# Fitting a nanobody to a charged helix on a HIT family protein

The target, a HIT family protein from a Nitrospirota bacterium, offers a site with mixed chemistry. Along a helical stretch, acidic and basic side chains lie beside small alanines and aromatic rings, and a neighboring loop adds another acid. A binder has to cover the nonpolar patches without stranding a charge away from water or setting it against a like charge.

Target sequence: MNDTIRKFGYPDSTVKEFTNWIILLRPHQLTLGSLVLVCKEPATAFSAVSTEAFAELRQVTTQVERGLQGAFRYDKINYLMLMMVDPHVHFHVVPRYGQERTFEGQKFYDYAWPGPPDFSRGNQTTEETNRAILAHLKAFY

Starting nanobody (VHH): QVQLVESGGALVQPGGSLRLSCAASGFTLPIEHMRWYRQAPGKEREWVAGMFAKSGKKSYEDSVKGRFTISRDDARNTVYLQMNSLKPEDTAVYYCNVFAREVYWGQGTQVTVSS

In silico complex, binder last:
Amino acid sequence: MNDTIRKFGYPDSTVKEFTNWIILLRPHQLTLGSLVLVCKEPATAFSAVSTEAFAELRQVTTQVERGLQGAFRYDKINYLMLMMVDPHVHFHVVPRYGQERTFEGQKFYDYAWPGPPDFSRGNQTTEETNRAILAHLKAFY
Amino acid sequence: QVQLVESGGALVQPGGSLRLSCAASGFTLPIEHMRWYRQAPGKEREWVAGMFAKSGKKSYEDSVKGRFTISRDDARNTVYLQMNSLKPEDTAVYYCNVFAREVYWGQGTQVTVSS
Repeated sequence: MNDTIRKFGYPDSTVKEFTNWIILLRPHQLTLGSLVLVCKEPATAFSAVSTEAFAELRQVTTQVERGLQGAFRYDKINYLMLMMVDPHVHFHVVPRYGQERTFEGQKFYDYAWPGPPDFSRGNQTTEETNRAILAHLKAFY
Repeated sequence: QVQLVESGGALVQPGGSLRLSCAASGFTLPIEHMRWYRQAPGKEREWVAGMFAKSGKKSYEDSVKGRFTISRDDARNTVYLQMNSLKPEDTAVYYCNVFAREVYWGQGTQVTVSS
């Protein structure tokens, strides 16, 4: 387990674990259901990820998309590999919404729609709400 | 061994009421959330109601607000869903769902609303 995985709250934030990848709930909910998809390998460059991990991405992304669609019915999905602060290979997975959504009595917005995600603007959530989002996502995996 | 056992599903006429029960046993970690989901034929599973264990806060899907009530009895380790003013659209298999680090499901109980 690399330090990027631990920084994003493994194991408590885990939505689903695969052989080479982990889907974690993003603590700051840019949009409802924002995730981090982290490679388990110590690689710090995308091209250094193993052949096995690359091959698994088909299954991983299929399940990410099915789970997020079942849970939240997003309009578009964005995968962003930035790695500016956290060095291990990972994507921010950001479901995108053309209109507000309500989850368990709280409204969620996609402030940047239809533009690229704005990491400076997210939805304010409590720890309790994040645990609720996590539990709901896990119900679809 | 964790178990969730739902009961109370039945055939009922529109406008009727049912109370679903979910008996929970075998949990070694604190329960964080208790929820009801349902799945109608040919549809995706959908969330119906939820309750936070610590705060007791309850929430409901819009179409059931004012008709359904989630509750619990800690002495019996049981979660309930009181369903009033039932409609044909409420016909589904209802599933109990509990989160305690992991998600656990019951086997479901059938609710059918028809004349």

Residues are numbered sequentially along each chain, without an antibody numbering scheme. All structures and binding effects here are computed, and none has been tested by experiment. Each variant makes one nanobody mutation in the running best and is compared with it.

## The helix from Glu128 to Lys138

S55D changes a CDR2 serine that hydrogen bonds to the target's Glu128. Predicted binding is much weaker, and the model finds no reliable placement for the nanobody. The likely cause is that aspartate replaces a hydrogen bond donor with a negative charge, next to another carboxylate.

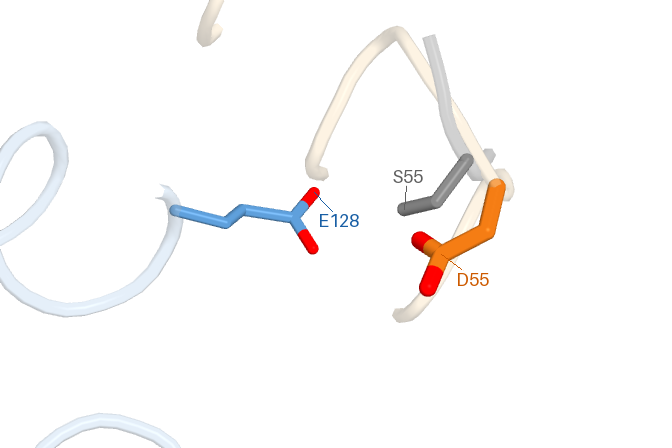
S55D beside the target's Glu128, with the old side chain in gray, the new one in orange and target residues in blue. Throughout, dashed lines are the polar contacts of just the one model drawn; the description keeps to bonds found in a majority of the models.

H33V replaces a CDR1 histidine that rests against the target's Arg131 and Ala132. This mutation is predicted to be harmful. Valine makes no consistent contact with the target, probably because its short, branched side chain cannot reach as far as the ring does.

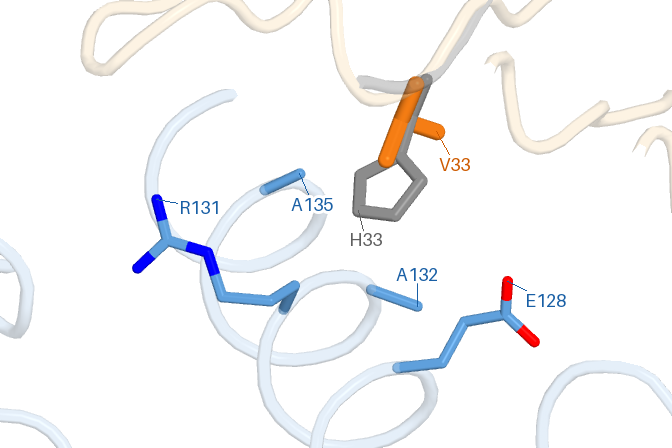
H33V with the target's Glu128, Arg131, Ala132 and Ala135.

F99Y adds a hydroxyl to a CDR3 phenylalanine lying against the target's Arg131, Leu134, Ala135 and Lys138. The predicted effect is negative. Tyrosine keeps only the Ala135 contact, although the nanobody's Arg45 gains a hydrogen bond to the backbone of target Ala139. The hydroxyl may be hard to accommodate on this largely nonpolar patch, shifting the ring.

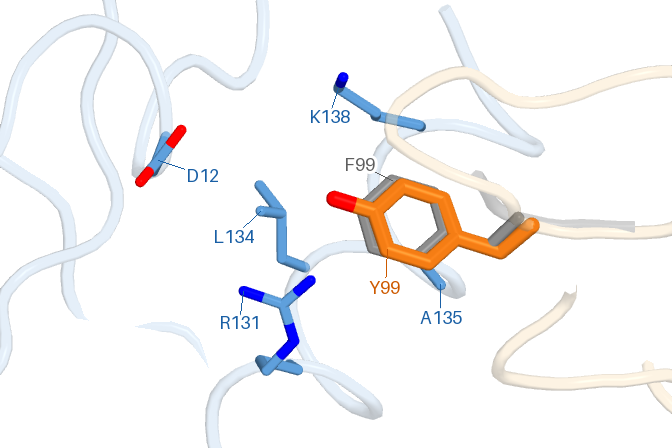
F99Y with the target's Asp12, Arg131, Leu134, Ala135 and Lys138.

H33F exchanges the histidine on the target's Arg131 and Ala132 for phenylalanine. Predicted binding is stronger, and the variant becomes the running best. Phe33 keeps both contacts and also reaches target Ala135, suggesting that a larger, nonpolar ring better covers the flat surface left by the alanines.

The surrounding interface adjusts too. The nanobody's Phe52 now touches target Glu104, and its Lys57 hydrogen bonds to that residue's backbone. Meanwhile, its Ser55 loses the bond to target Glu128, and its Phe99 leaves target Arg131 and Leu134.

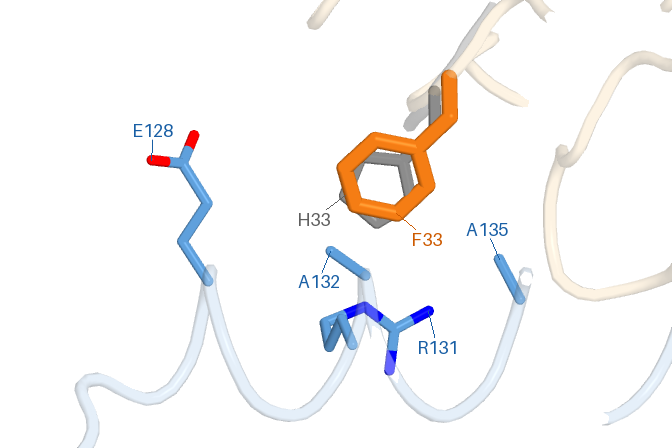
H33F with the target's Glu128, Arg131, Ala132 and Ala135.

## The Glu104 loop and the CDR3 edge

K57F removes the CDR2 lysine that hydrogen bonds to the backbone of target Glu104. It is predicted to be very harmful, leaving the complex without a dependable pose. A phenyl ring cannot donate a hydrogen bond, and it probably suits this acidic neighborhood much less well than a flexible, positive side chain.

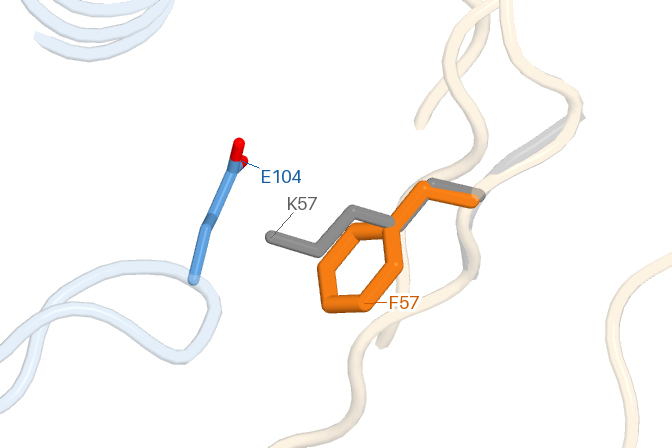
K57F near the target's Glu104, with the variant superimposed on the earlier design's pose.

R101E reverses the charge of a CDR3 arginine that only grazes the target's Pro11, Asp12 and Lys138. Predicted binding is weaker. The glutamate just brushes Lys138, and the nanobody's Phe99 loses its contact with that lysine. Charge can act without close contact, so repulsion from the target's Asp12 is a plausible cause.

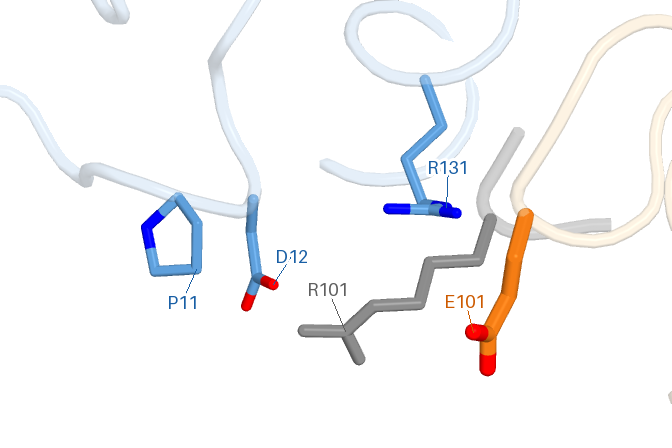
R101E with the target's Pro11, Asp12 and Arg131.

V103P alters a CDR3 valine that sits against the target's Lys138. The mutation is predicted to be helpful and is carried forward alongside H33F. Proline touches the same lysine, so the contacts do not explain the gain. Its ring restricts the backbone and may help hold CDR3 in a suitable shape.

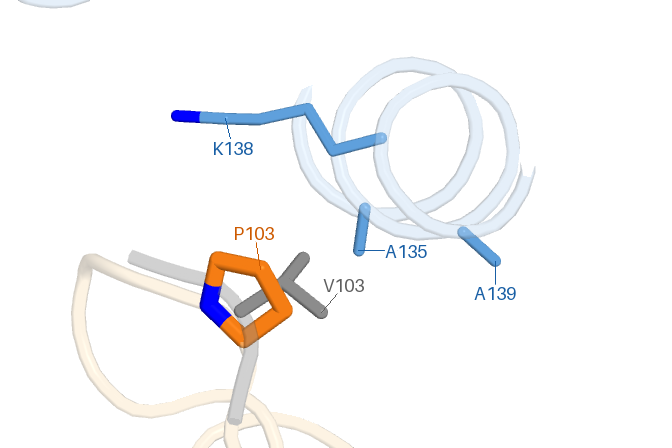
V103P with the target's Ala135, Lys138 and Ala139.

## CDR1 and CDR2, from Arg131 to Glu104

E32I replaces a CDR1 glutamate that forms a salt bridge with the target's Arg131. The predicted effect is strongly negative, and no trustworthy binding arrangement emerges. Isoleucine offers neither charge nor side-chain hydrogen bonding, which likely leaves the arginine poorly satisfied.

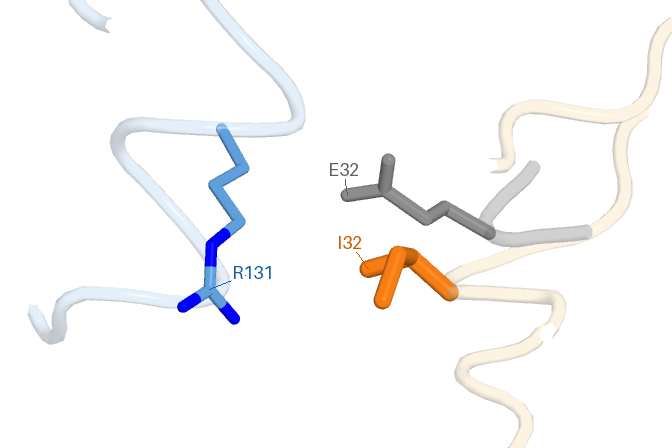
E32I beside the target's Arg131.

F33L substitutes leucine for the ring spanning the target's Arg131, Ala132 and Ala135. It is predicted to be harmful. Leucine touches only Ala132, and the nanobody's Phe52 leaves target Glu104, while its Ser55 regains the bond to target Glu128. Hydrophobicity alone seems insufficient here, since a branched chain lacks the broad face of a ring.

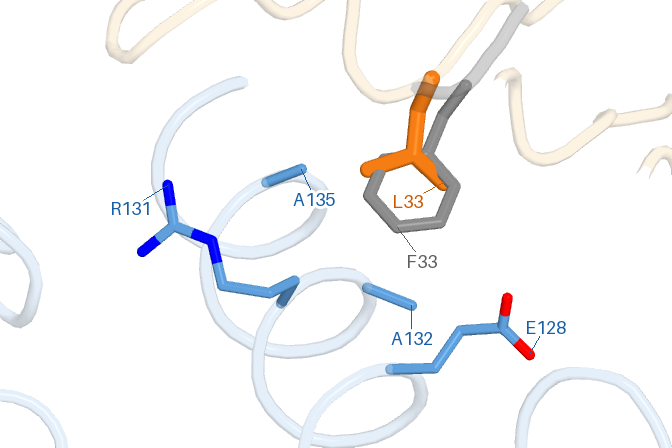
F33L with the target's Glu128, Arg131, Ala132 and Ala135.

S59A removes the hydroxyl from a CDR2 serine touching the target's Glu104. The change is predicted to be harmless but brings no clear gain, so serine stays. Alanine makes the same contact, which suggests the hydroxyl contributes little.

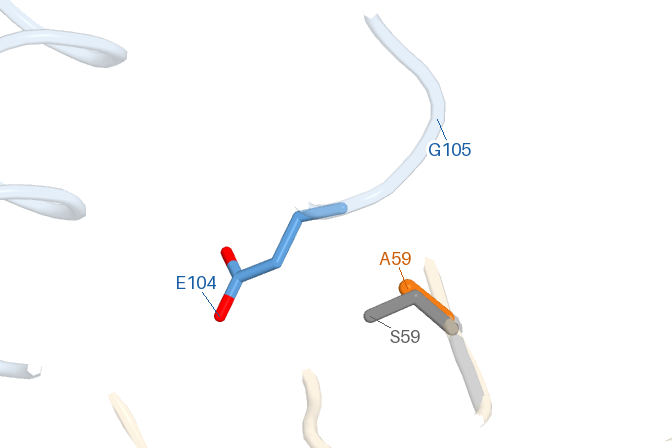
S59A with the target's Glu104 and Gly105.

F33A cuts the phenylalanine covering target Arg131, Ala132 and Ala135 down to a methyl group. Predicted binding is far weaker, and the nanobody can no longer be placed with confidence. Losing the ring presumably leaves a gap over the helix. Together with the valine and leucine results, this points to a need for both reach and a flat shape.

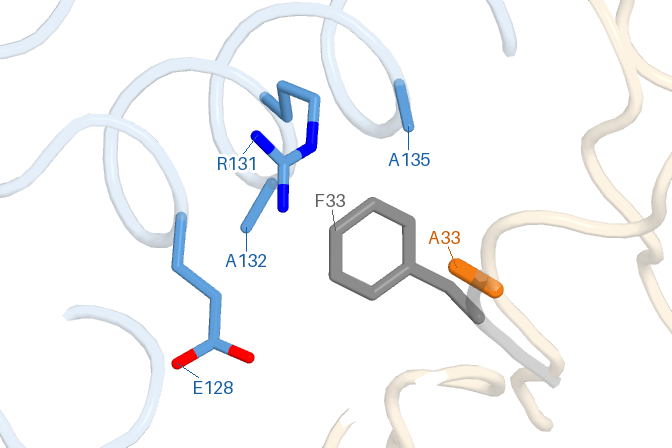
F33A with the target's Glu128, Arg131, Ala132 and Ala135.

L29Y changes a CDR1 leucine that has no lasting contact with the target. The predicted effect is neutral, and leucine is retained. Tyrosine makes no lasting contact either, so the added ring apparently has nothing on the target to work with.

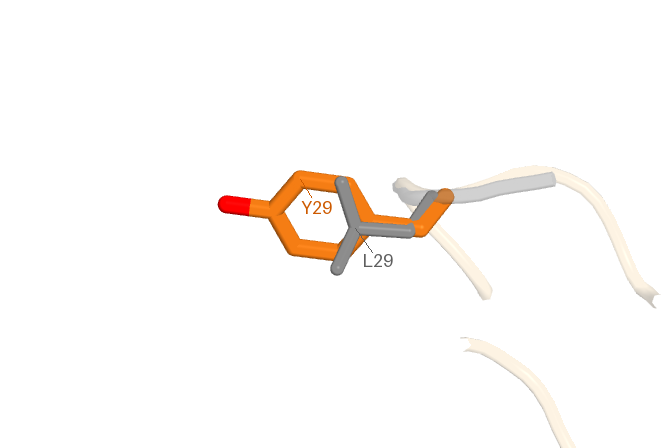
L29Y, with no target residue close enough to be drawn.

F52R puts arginine in place of a CDR2 phenylalanine lying against the target's Glu104, Glu128 and Ala132. The predicted effect is positive, and the mutation joins H33F/V103P in the running best. Arg52 gives up the Ala132 contact but forms salt bridges with both glutamates, lies along Glu128 and hydrogen bonds to target Thr129. The gain probably comes from pairing charges that the phenyl ring could only cover.

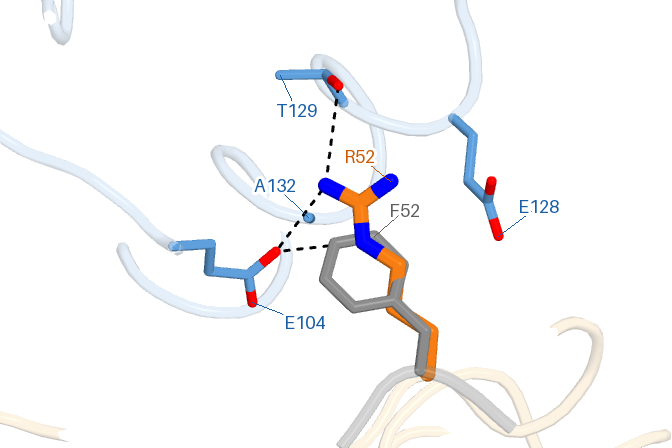
F52R with the target's Glu104, Glu128, Thr129 and Ala132.

E32Y replaces the glutamate paired with target Arg131 by an aromatic residue. Predicted binding is weaker. Tyrosine still lies against the arginine, but the salt bridge is gone. As with isoleucine, a neutral side chain appears to be a poor substitute for the opposite charge.

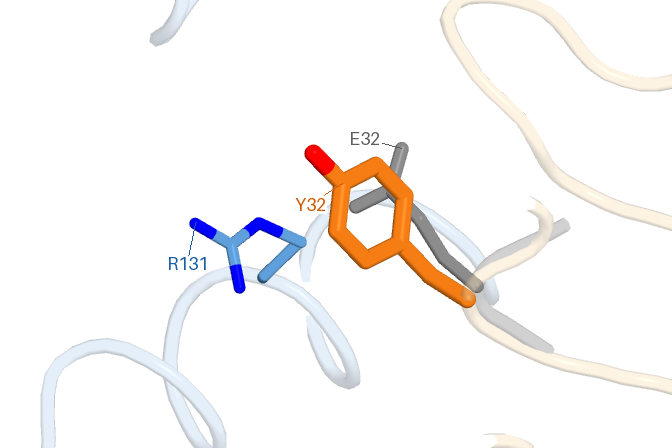
E32Y beside the target's Arg131.

## The nanobody's arginines near Asp12 and His136

R101K shortens the CDR3 arginine, which in the current running best forms a salt bridge with the target's Asp12. It is predicted to be harmless, with no clear benefit, and arginine is kept. Lysine loses the bridge and only skims target Arg131 and Lys138. Given the glutamate result, the sign of the charge may matter more here than any particular pairing.

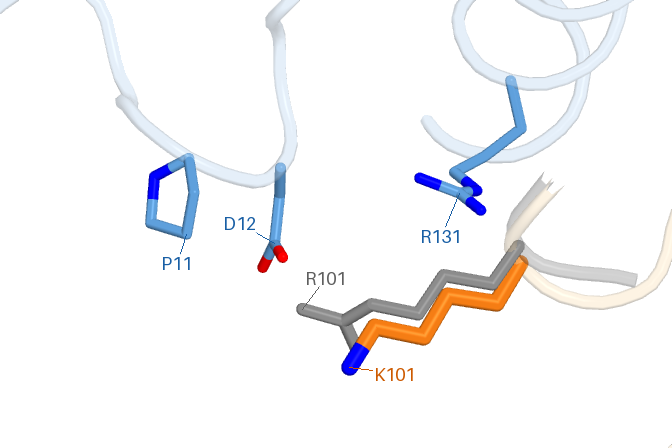
R101K with the target's Pro11, Asp12 and Arg131.

R35H replaces a CDR1 arginine that forms a salt bridge with target Glu104, hydrogen bonds to the backbone of Ala132 and rests on Ala135 and His136. The mutation is predicted to be harmful. Histidine retains only a glancing contact with target His136. Being shorter and mostly uncharged, it probably cannot link the loop and helix as arginine does.

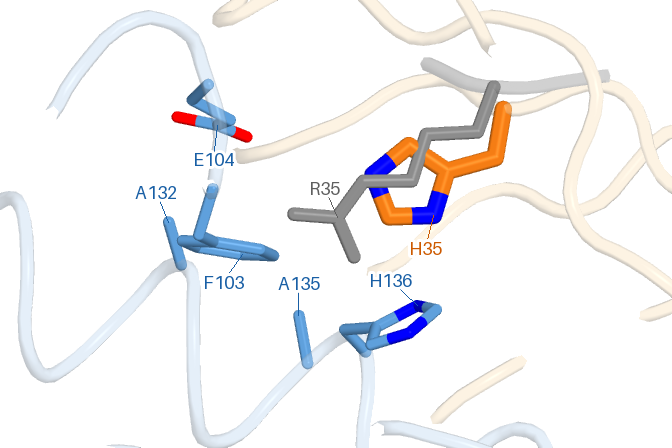
R35H with the target's Phe103, Glu104, Ala132, Ala135 and His136.

## The whole interface

The best design overall carries H33F/F52R/V103P. Its predicted binding is much stronger than that of the starting nanobody, and its interface is modeled with confidence.

Final nanobody: QVQLVESGGALVQPGGSLRLSCAASGFTLPIEFMRWYRQAPGKEREWVAGMRAKSGKKSYEDSVKGRFTISRDDARNTVYLQMNSLKPEDTAVYYCNVFAREPYWGQGTQVTVSS

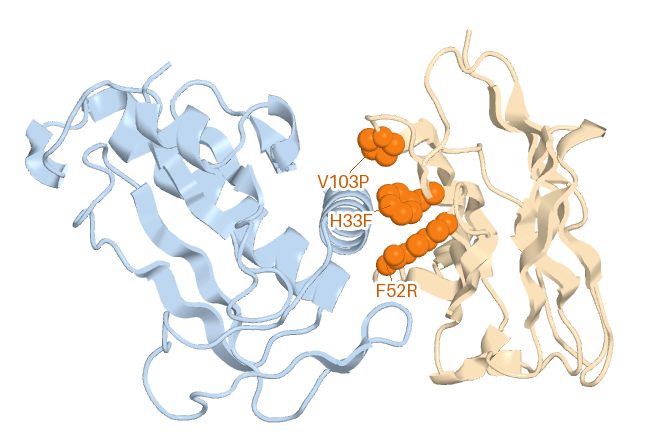
The final complex, with the target in pale blue, the nanobody in pale orange and the side chains that differ from the start as orange spheres.

The predictions favor matching this target's charges one patch at a time. Its Glu104 and Glu128 call for long, positive side chains, supplied by the nanobody's Arg35 and Arg52. Its Arg131 pairs with the nanobody's Glu32, and its Lys138 with Glu102, which was never varied. Near target Asp12, either arginine or lysine serves at nanobody position 101.

Over the helix alanines, the models favor nonpolar aromatic rings, with phenylalanine at nanobody positions 33 and 99, and they prefer proline to valine at position 103. The framework residues Tyr37, Arg45, Trp47 and Trp105 cover the target's His136, Ala139 and Phe140, though no variant tests their contribution. Nanobody positions 29 and 59 tolerate the mutations tried.

The changes that the predictions disfavor are acids at nanobody positions 55 and 101, small or aliphatic residues at 33, a hydroxyl on the ring at 99, and neutral replacements for Glu32, Arg35 or Lys57.